The target was a LUD domain-containing protein from the Bacteroidota/Chlorobiota group.

Target sequence: MDDRSKIIANIQNALKKESTKKSPKPDFTANIYTKPAHDDLAILFAENLKNIQGNFCFCEDEKDFLMNLSALIQYKKTTDVYVWEKELQSIMDLTDISYKKDDENFLKAEIGITTCEMLIARDGGVLVSSRQKAGRRLTVYPHIHIVVAFTSQLVYDVETALGKIRQKYKNMPSMISFINGPSRTADIEKTLVLGAHGPKELHVFLIEDMLGE

Starting minibinder: PDDDFEFWILTLVFVRRDDGGKDYYFILIDEPPPEEMTEPQREFTEEILRAFEKLGRRLLEEA

Backbone model:
Amino acid sequence: MDDRSKIIANIQNALKKESTKKSPKPDFTANIYTKPAHDDLAILFAENLKNIQGNFCFCEDEKDFLMNLSALIQYKKTTDVYVWEKELQSIMDLTDISYKKDDENFLKAEIGITTCEMLIARDGGVLVSSRQKAGRRLTVYPHIHIVVAFTSQLVYDVETALGKIRQKYKNMPSMISFINGPSRTADIEKTLVLGAHGPKELHVFLIEDMLGE
Amino acid sequence: PDDDFEFWILTLVFVRRDDGGKDYYFILIDEPPPEEMTEPQREFTEEILRAFEKLGRRLLEEA
């Protein structure tokens, strides 16, 4: 059994065990003598995302991602799926999944599919920026936000993530956002006054891209 | 009641002023009112704000 298969199995097993609990997770911070490995970061992220009512799917590769994405879209029974990032469009064009990319009708979007800057394992947080085409509007307007991320985008805490953004960009993004799960407001008028109602569902698809390194 | 969530989204915005200077501000959405925050909610919110403010201040100093 190779290391990739063991890591994937460990993540999937942890997700099955943790999906029914609302109690605090086992204390990974009690493991203060060692740094978390990347598979430990994925497990920690998944647990913490679930604790803030996000949804998580681990994908072993892009094919596995497309299979799971197709199943979710079919389950939601909608054709109002928006994808603005060319990187994601190229992947999805290999499939029968229909999507829209216009500016005119995106407020009708049921599903918005975006990438992100980083995933923050300690908090279950998703970091996005204005440098991503979708980072300002498609992350906040659709009823369902689907984030496509890779295991190489996992970091432990927000300070590390912001440090990496500083290294990545010569000119900093004009906006950087920390997304703390789906929107939980009960007051729809308050959301409309602010110009954003927020997604009621957040789904993170995490694609493995580091097992050869 | 279900009091275990904090804010939904925190955004740091960088701006360039008309005099050529730089500034930043925060947008925080779906936060509980300050008087309704528990201590853990306050600590988490302050931790994230502190990290973003540290970045903002450093960028102003590099101008």

All structures and outcomes below were predicted rather than measured, and real binding may differ.

The first mutant carried F7L. Binder Phe7, in a loop, lay against target Phe178 and Asn180 and hydrogen-bonded to Asn180 through the backbone. The modelled interaction became far weaker, and the starting design remained the incumbent. The mutant could not be placed reliably on the target, suggesting that the flat aromatic ring provided packing that leucine could not replace.

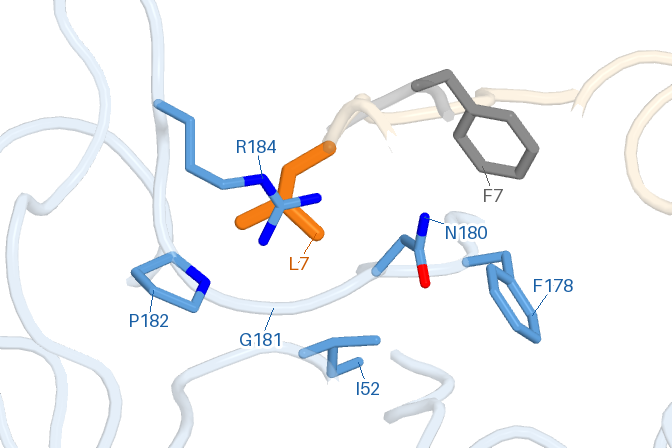
F7L overlaid on the earlier pose near target Phe178 and Asn180, with the old side chain gray, the new one orange and target residues blue. Throughout, dashed lines are the polar contacts of just the one model drawn; the text goes by what most predictions agree on, which may be fewer bonds.

In P1G+F14L, binder Pro1 had no persistent target contact, while Phe14, in the first strand, touched target Ser174 and shared a backbone hydrogen bond with it. The pair greatly strengthened the modelled interaction and became the incumbent. Leu14 kept both contacts, and Gly1 made no lasting ones. The contacts therefore did not explain the gain, and neither substitution could be credited alone.

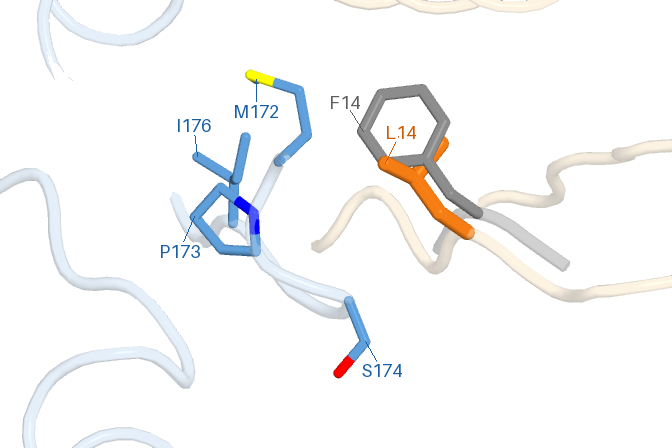
F14L beside target Pro173, Ser174 and Ile176.

T11H+L14Y changed two residues of that strand. Binder Thr11 had hydrogen-bonded to target Ser177 and rested on Met175, and Leu14 had paired with Ser174. A much weaker modelled interaction followed, and the mutant was discarded. No dependable pose emerged. Histidine may have been too bulky for the threonine site, although tyrosine could also have been responsible.

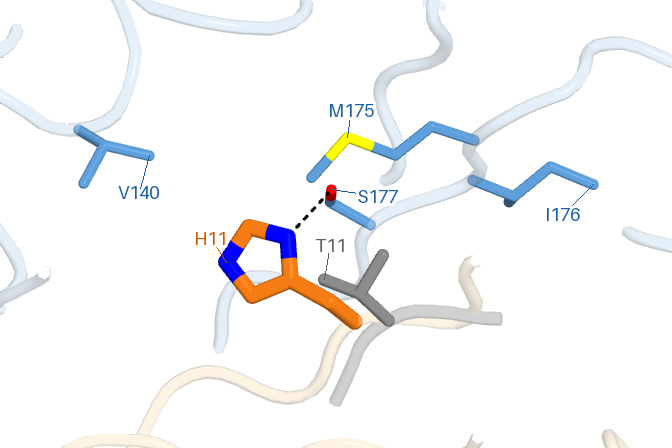
T11H among target Val140, Met175, Ile176 and Ser177.

F44I altered the binder's helix, where Phe44 had contacted target Asp123, Phe178 and Asn180. The modelled interaction grew stronger, making this the incumbent. Ile44 sat against Arg122 and Asp123, and the binder shifted. Its Trp8 and Ile29 reached target Lys190, and Ile29 also met Val193, while its Asp30 lost a hydrogen bond to Ser183 and its Ile48 left Val158. The smaller side chain may have allowed a better overall seating.

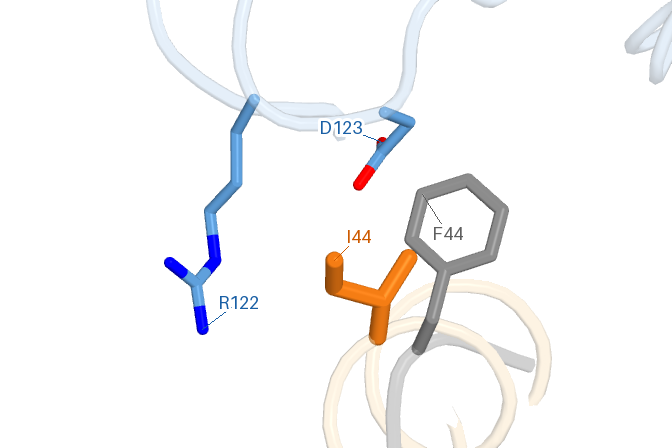
F44I near target Arg122 and Asp123, with the old binder superposed on the new pose.

W8Q+E47R involved both strand and helix. Binder Trp8 had touched target Val140, Ser183, Lys190, Leu194, Gly198 and Pro199 and hydrogen-bonded to the backbones of Asn180 and Gly181. Binder Glu47 had formed a salt bridge with Arg122. Together the substitutions strengthened the modelled interaction, and both were carried forward.

Gln8 kept the Asn180 pairing, lay against Pro182, Ser183 and Gly198, and hydrogen-bonded to the backbones of Gly198 and Pro199. Arg47 formed a salt bridge with Asp123 and rested against Arg122 despite their like charges. Elsewhere, binder Glu31 gained contact with target Ser183 and binder Ala51 with Glu159, while binder Ile9 left Ser177 and Ile29 left Lys190 and Val193. Glutamine's amide plausibly suited the loop's available backbone groups, but its contribution was not separated from arginine's.

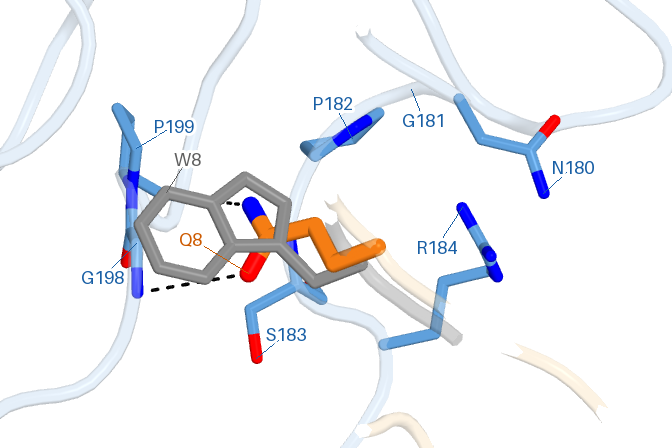
W8Q beside target Asn180 to Arg184, Gly198 and Pro199.

P40F replaced a proline in the binder's helix that had no consistent target contact. The modelled interaction weakened, so the incumbent stood. Phe40 reached target Asn48, Asn51, Ile52 and Asp123, but the pose moved and binder Ala51 lost Glu159. The added contacts, mostly with polar residues, apparently did not make up for the displacement.

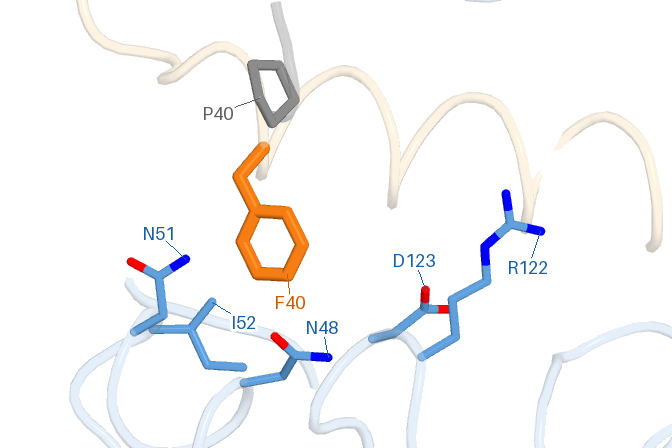
P40F near target Asn48, Asn51, Ile52 and Asp123.

F5D+I9A exchanged binder Phe5, which by then lay on target Asn10, and binder Ile9, which covered target Ile179. This mutant had a far weaker modelled interaction and was dropped. Its placement was uncertain. Both substitutions removed hydrophobic surface, and either loss could have been decisive.

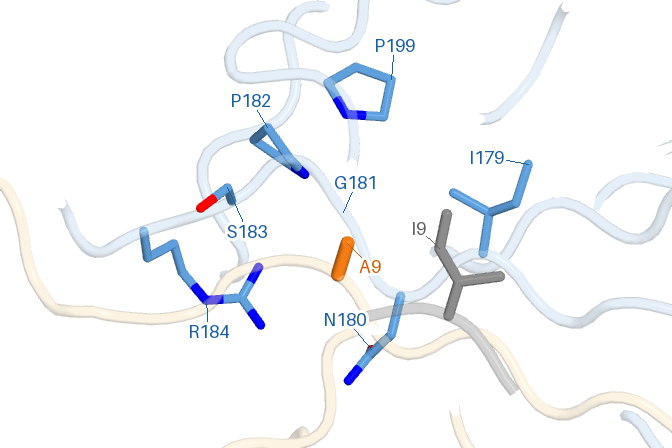
I9A overlaid on the earlier pose near target Ile179 to Arg184 and Pro199.

F7K+I48F changed two binder residues that both touched target Phe178, with Phe7 also contacting Asn180. The modelled interaction weakened sharply, leaving the incumbent in place. No convincing complex was obtained. Losing the ring at position 7 could have sufficed, given F7L, so the effect of enlarging position 48 remained unknown.

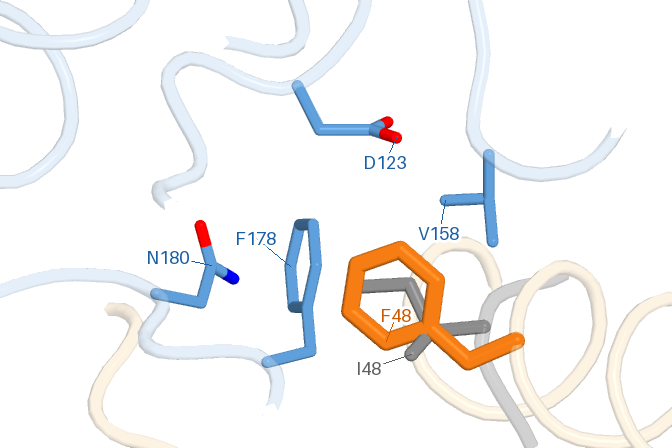
I48F among target Asp123, Val158, Phe178 and Asn180.

In F7V+R47K, binder Phe7 had held target Phe178 and Asn180, and binder Arg47 had contacted Arg122 and Asp123. The outcome was a much weaker modelled interaction, and neither substitution was kept. The binder found no well-defined position. Lysine preserved the positive charge, so the missing ring was the likelier cause, although it was not isolated here.

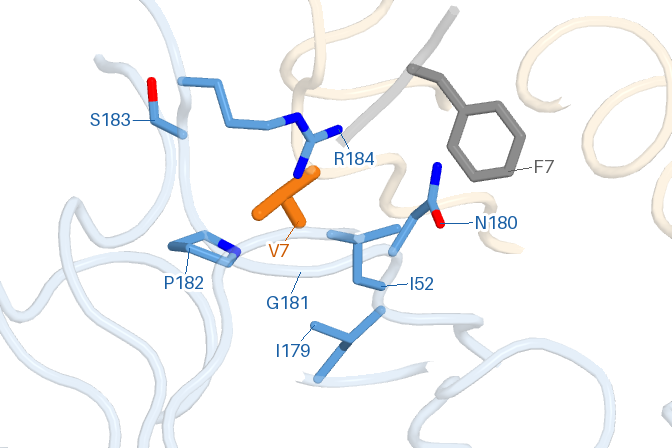
F7V overlaid on the earlier pose near target Ile52 and Ile179 to Arg184.

V13R+V15T acted on the binder's first strand, where Val13 rested on target Met175 and Val15 had no regular target contact. The modelled interaction became far weaker, and the incumbent was retained. The pose was unresolved. A long, charged arginine may have fitted poorly against methionine, though an effect of Thr15 could not be excluded.

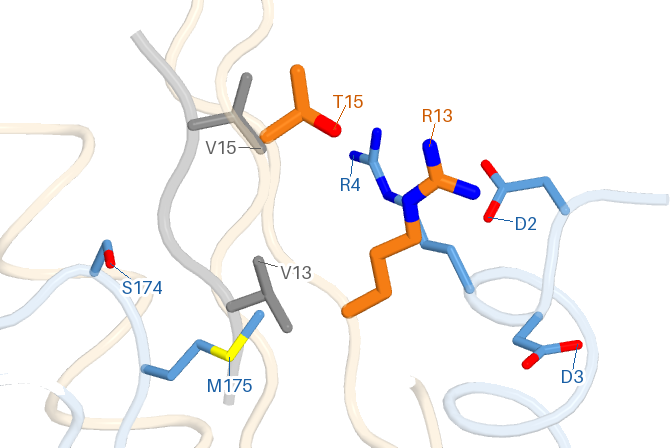
V13R+V15T overlaid on the earlier pose near target Asp2, Asp3, Arg4, Ser174 and Met175.

L10K+D23G replaced binder Leu10, whose backbone paired with target Phe178, and binder Asp23, which formed a salt bridge from the second strand to target Arg4. A large loss of modelled interaction strength ruled the pair out. No trustworthy pose was found. Glycine could not form the salt bridge, and lysine may have disturbed hydrophobic packing that supported the first strand.

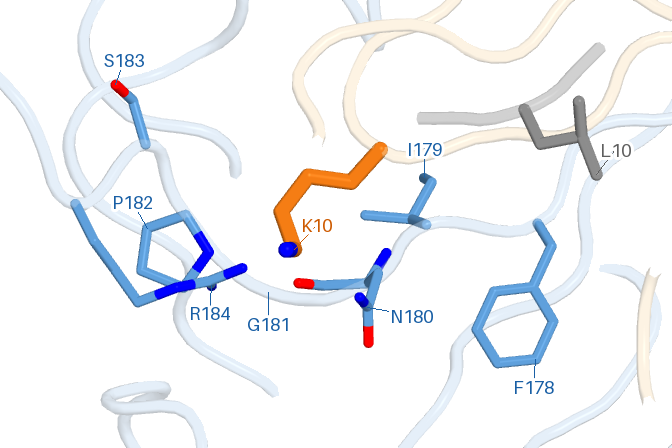
L10K overlaid on the earlier pose near target Phe178 to Arg184.

T11I was tested next. In the incumbent, binder Thr11 hydrogen-bonded to target Arg136 and Ser177 and touched Arg136 and Met175. The modelled interaction was much weaker, and threonine was kept. Ile11 lay against Met175 and Ser177 in a shifted pose, without either hydrogen bond. Together with the histidine mutant, this suggested that the site favored a small hydroxyl-bearing side chain.

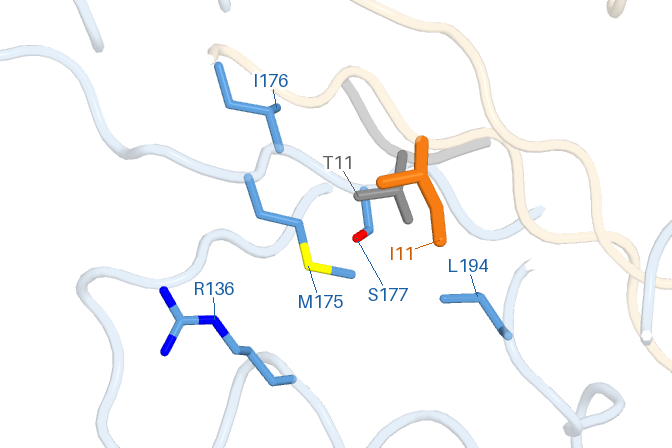
T11I among target Arg136, Met175, Ile176 and Ser177.

L12I swapped isomers at binder Leu12, whose backbone hydrogen-bonded to target Ile176. The swap greatly weakened the modelled interaction and was not adopted. Ile12 kept that bond and added packing against Ile176, but the pose changed. Binder Phe7 lost target Phe178 and its hydrogen bond to Asn180, and binder Gln8 lost Pro182. Branching closer to the backbone may have pushed the strand out of alignment.

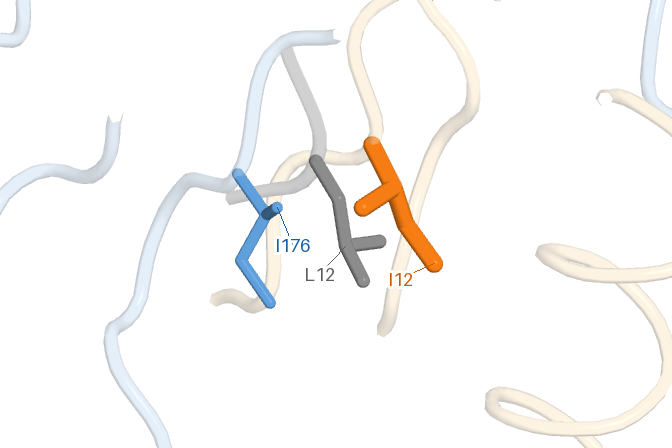
L12I beside target Ile176.

I9T replaced binder Ile9, which rested on target Ile179. The modelled interaction fell far below the incumbent's, and isoleucine stayed. Thr9 only grazed Ser177, Phe178 and Ile179. As the binder moved, its Gln8 lost contact with Pro182 and Gly198, including the Gly198 hydrogen bond, although its Lys54 gained a salt bridge with target Glu159. Threonine, like alanine, probably offered too little hydrophobic bulk to anchor the strand.

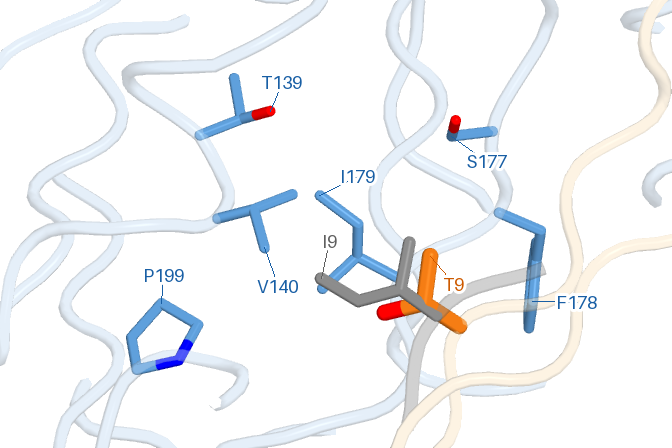
I9T among target Thr139, Val140, Ser177 to Ile179 and Pro199.

L10E+L55F combined changes at binder Leu10, paired with target Phe178, and at binder Leu55, which lay in the helix against Leu162, Arg166 and Met172. The modelled interaction weakened greatly, and the incumbent was unchanged. No pose could be assigned with confidence. As with L10K, a charge at position 10 may have been poorly tolerated, but crowding by Phe55 was also possible.

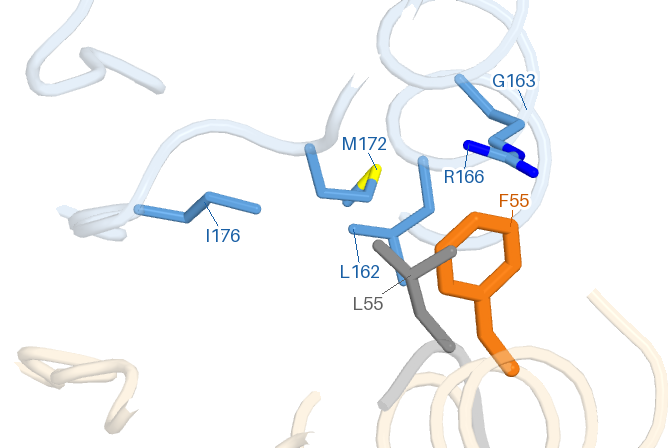
L55F among target Leu162, Arg166, Met172 and Ile176.

The best design overall carried P1G+W8Q+F14L+F44I+E47R. Its modelled interaction was far stronger than the starting design's, and its interface was predicted with confidence.

Final minibinder: GDDDFEFQILTLVLVRRDDGGKDYYFILIDEPPPEEMTEPQREITERILRAFEKLGRRLLEEA

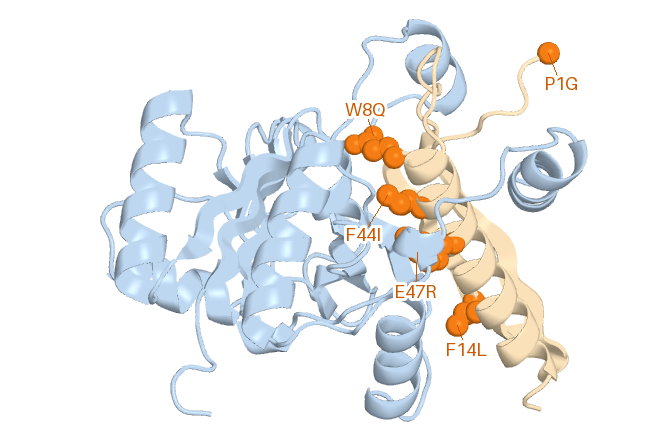
The final complex, with the target pale blue, the binder pale orange and side chains that differ from the start as orange spheres.

The predictions favored a binder strand whose residues 8, 10, 12 and 14 paired through the backbone with target Asn180, Phe178, Ile176 and Ser174. Single substitutions gave the clearest side-chain preferences: an aromatic ring at binder position 7 against Phe178, a sizeable hydrophobe at 9 against Ile179, threonine at 11 for Arg136 and Ser177, and leucine over isoleucine at 12.

In the helix, isoleucine was preferred to phenylalanine at position 44. Binder Ile48, Phe52, Leu55 and Leu59 covered the hydrophobic surface formed by target Phe178, Ile176, Leu162 and Met172, though none was tested alone. Gln8 for the Gly198 and Pro199 backbone with Arg47 for Asp123 was favored only as a pair, as was Gly1 with Leu14.

The predictions argued against removing the ring at binder position 7, shrinking 9, losing the hydroxyl at 11, placing phenylalanine at 40 and, less certainly, introducing charge at 10 or 13. Preserving the strand's alignment appeared to matter more than adding local contacts.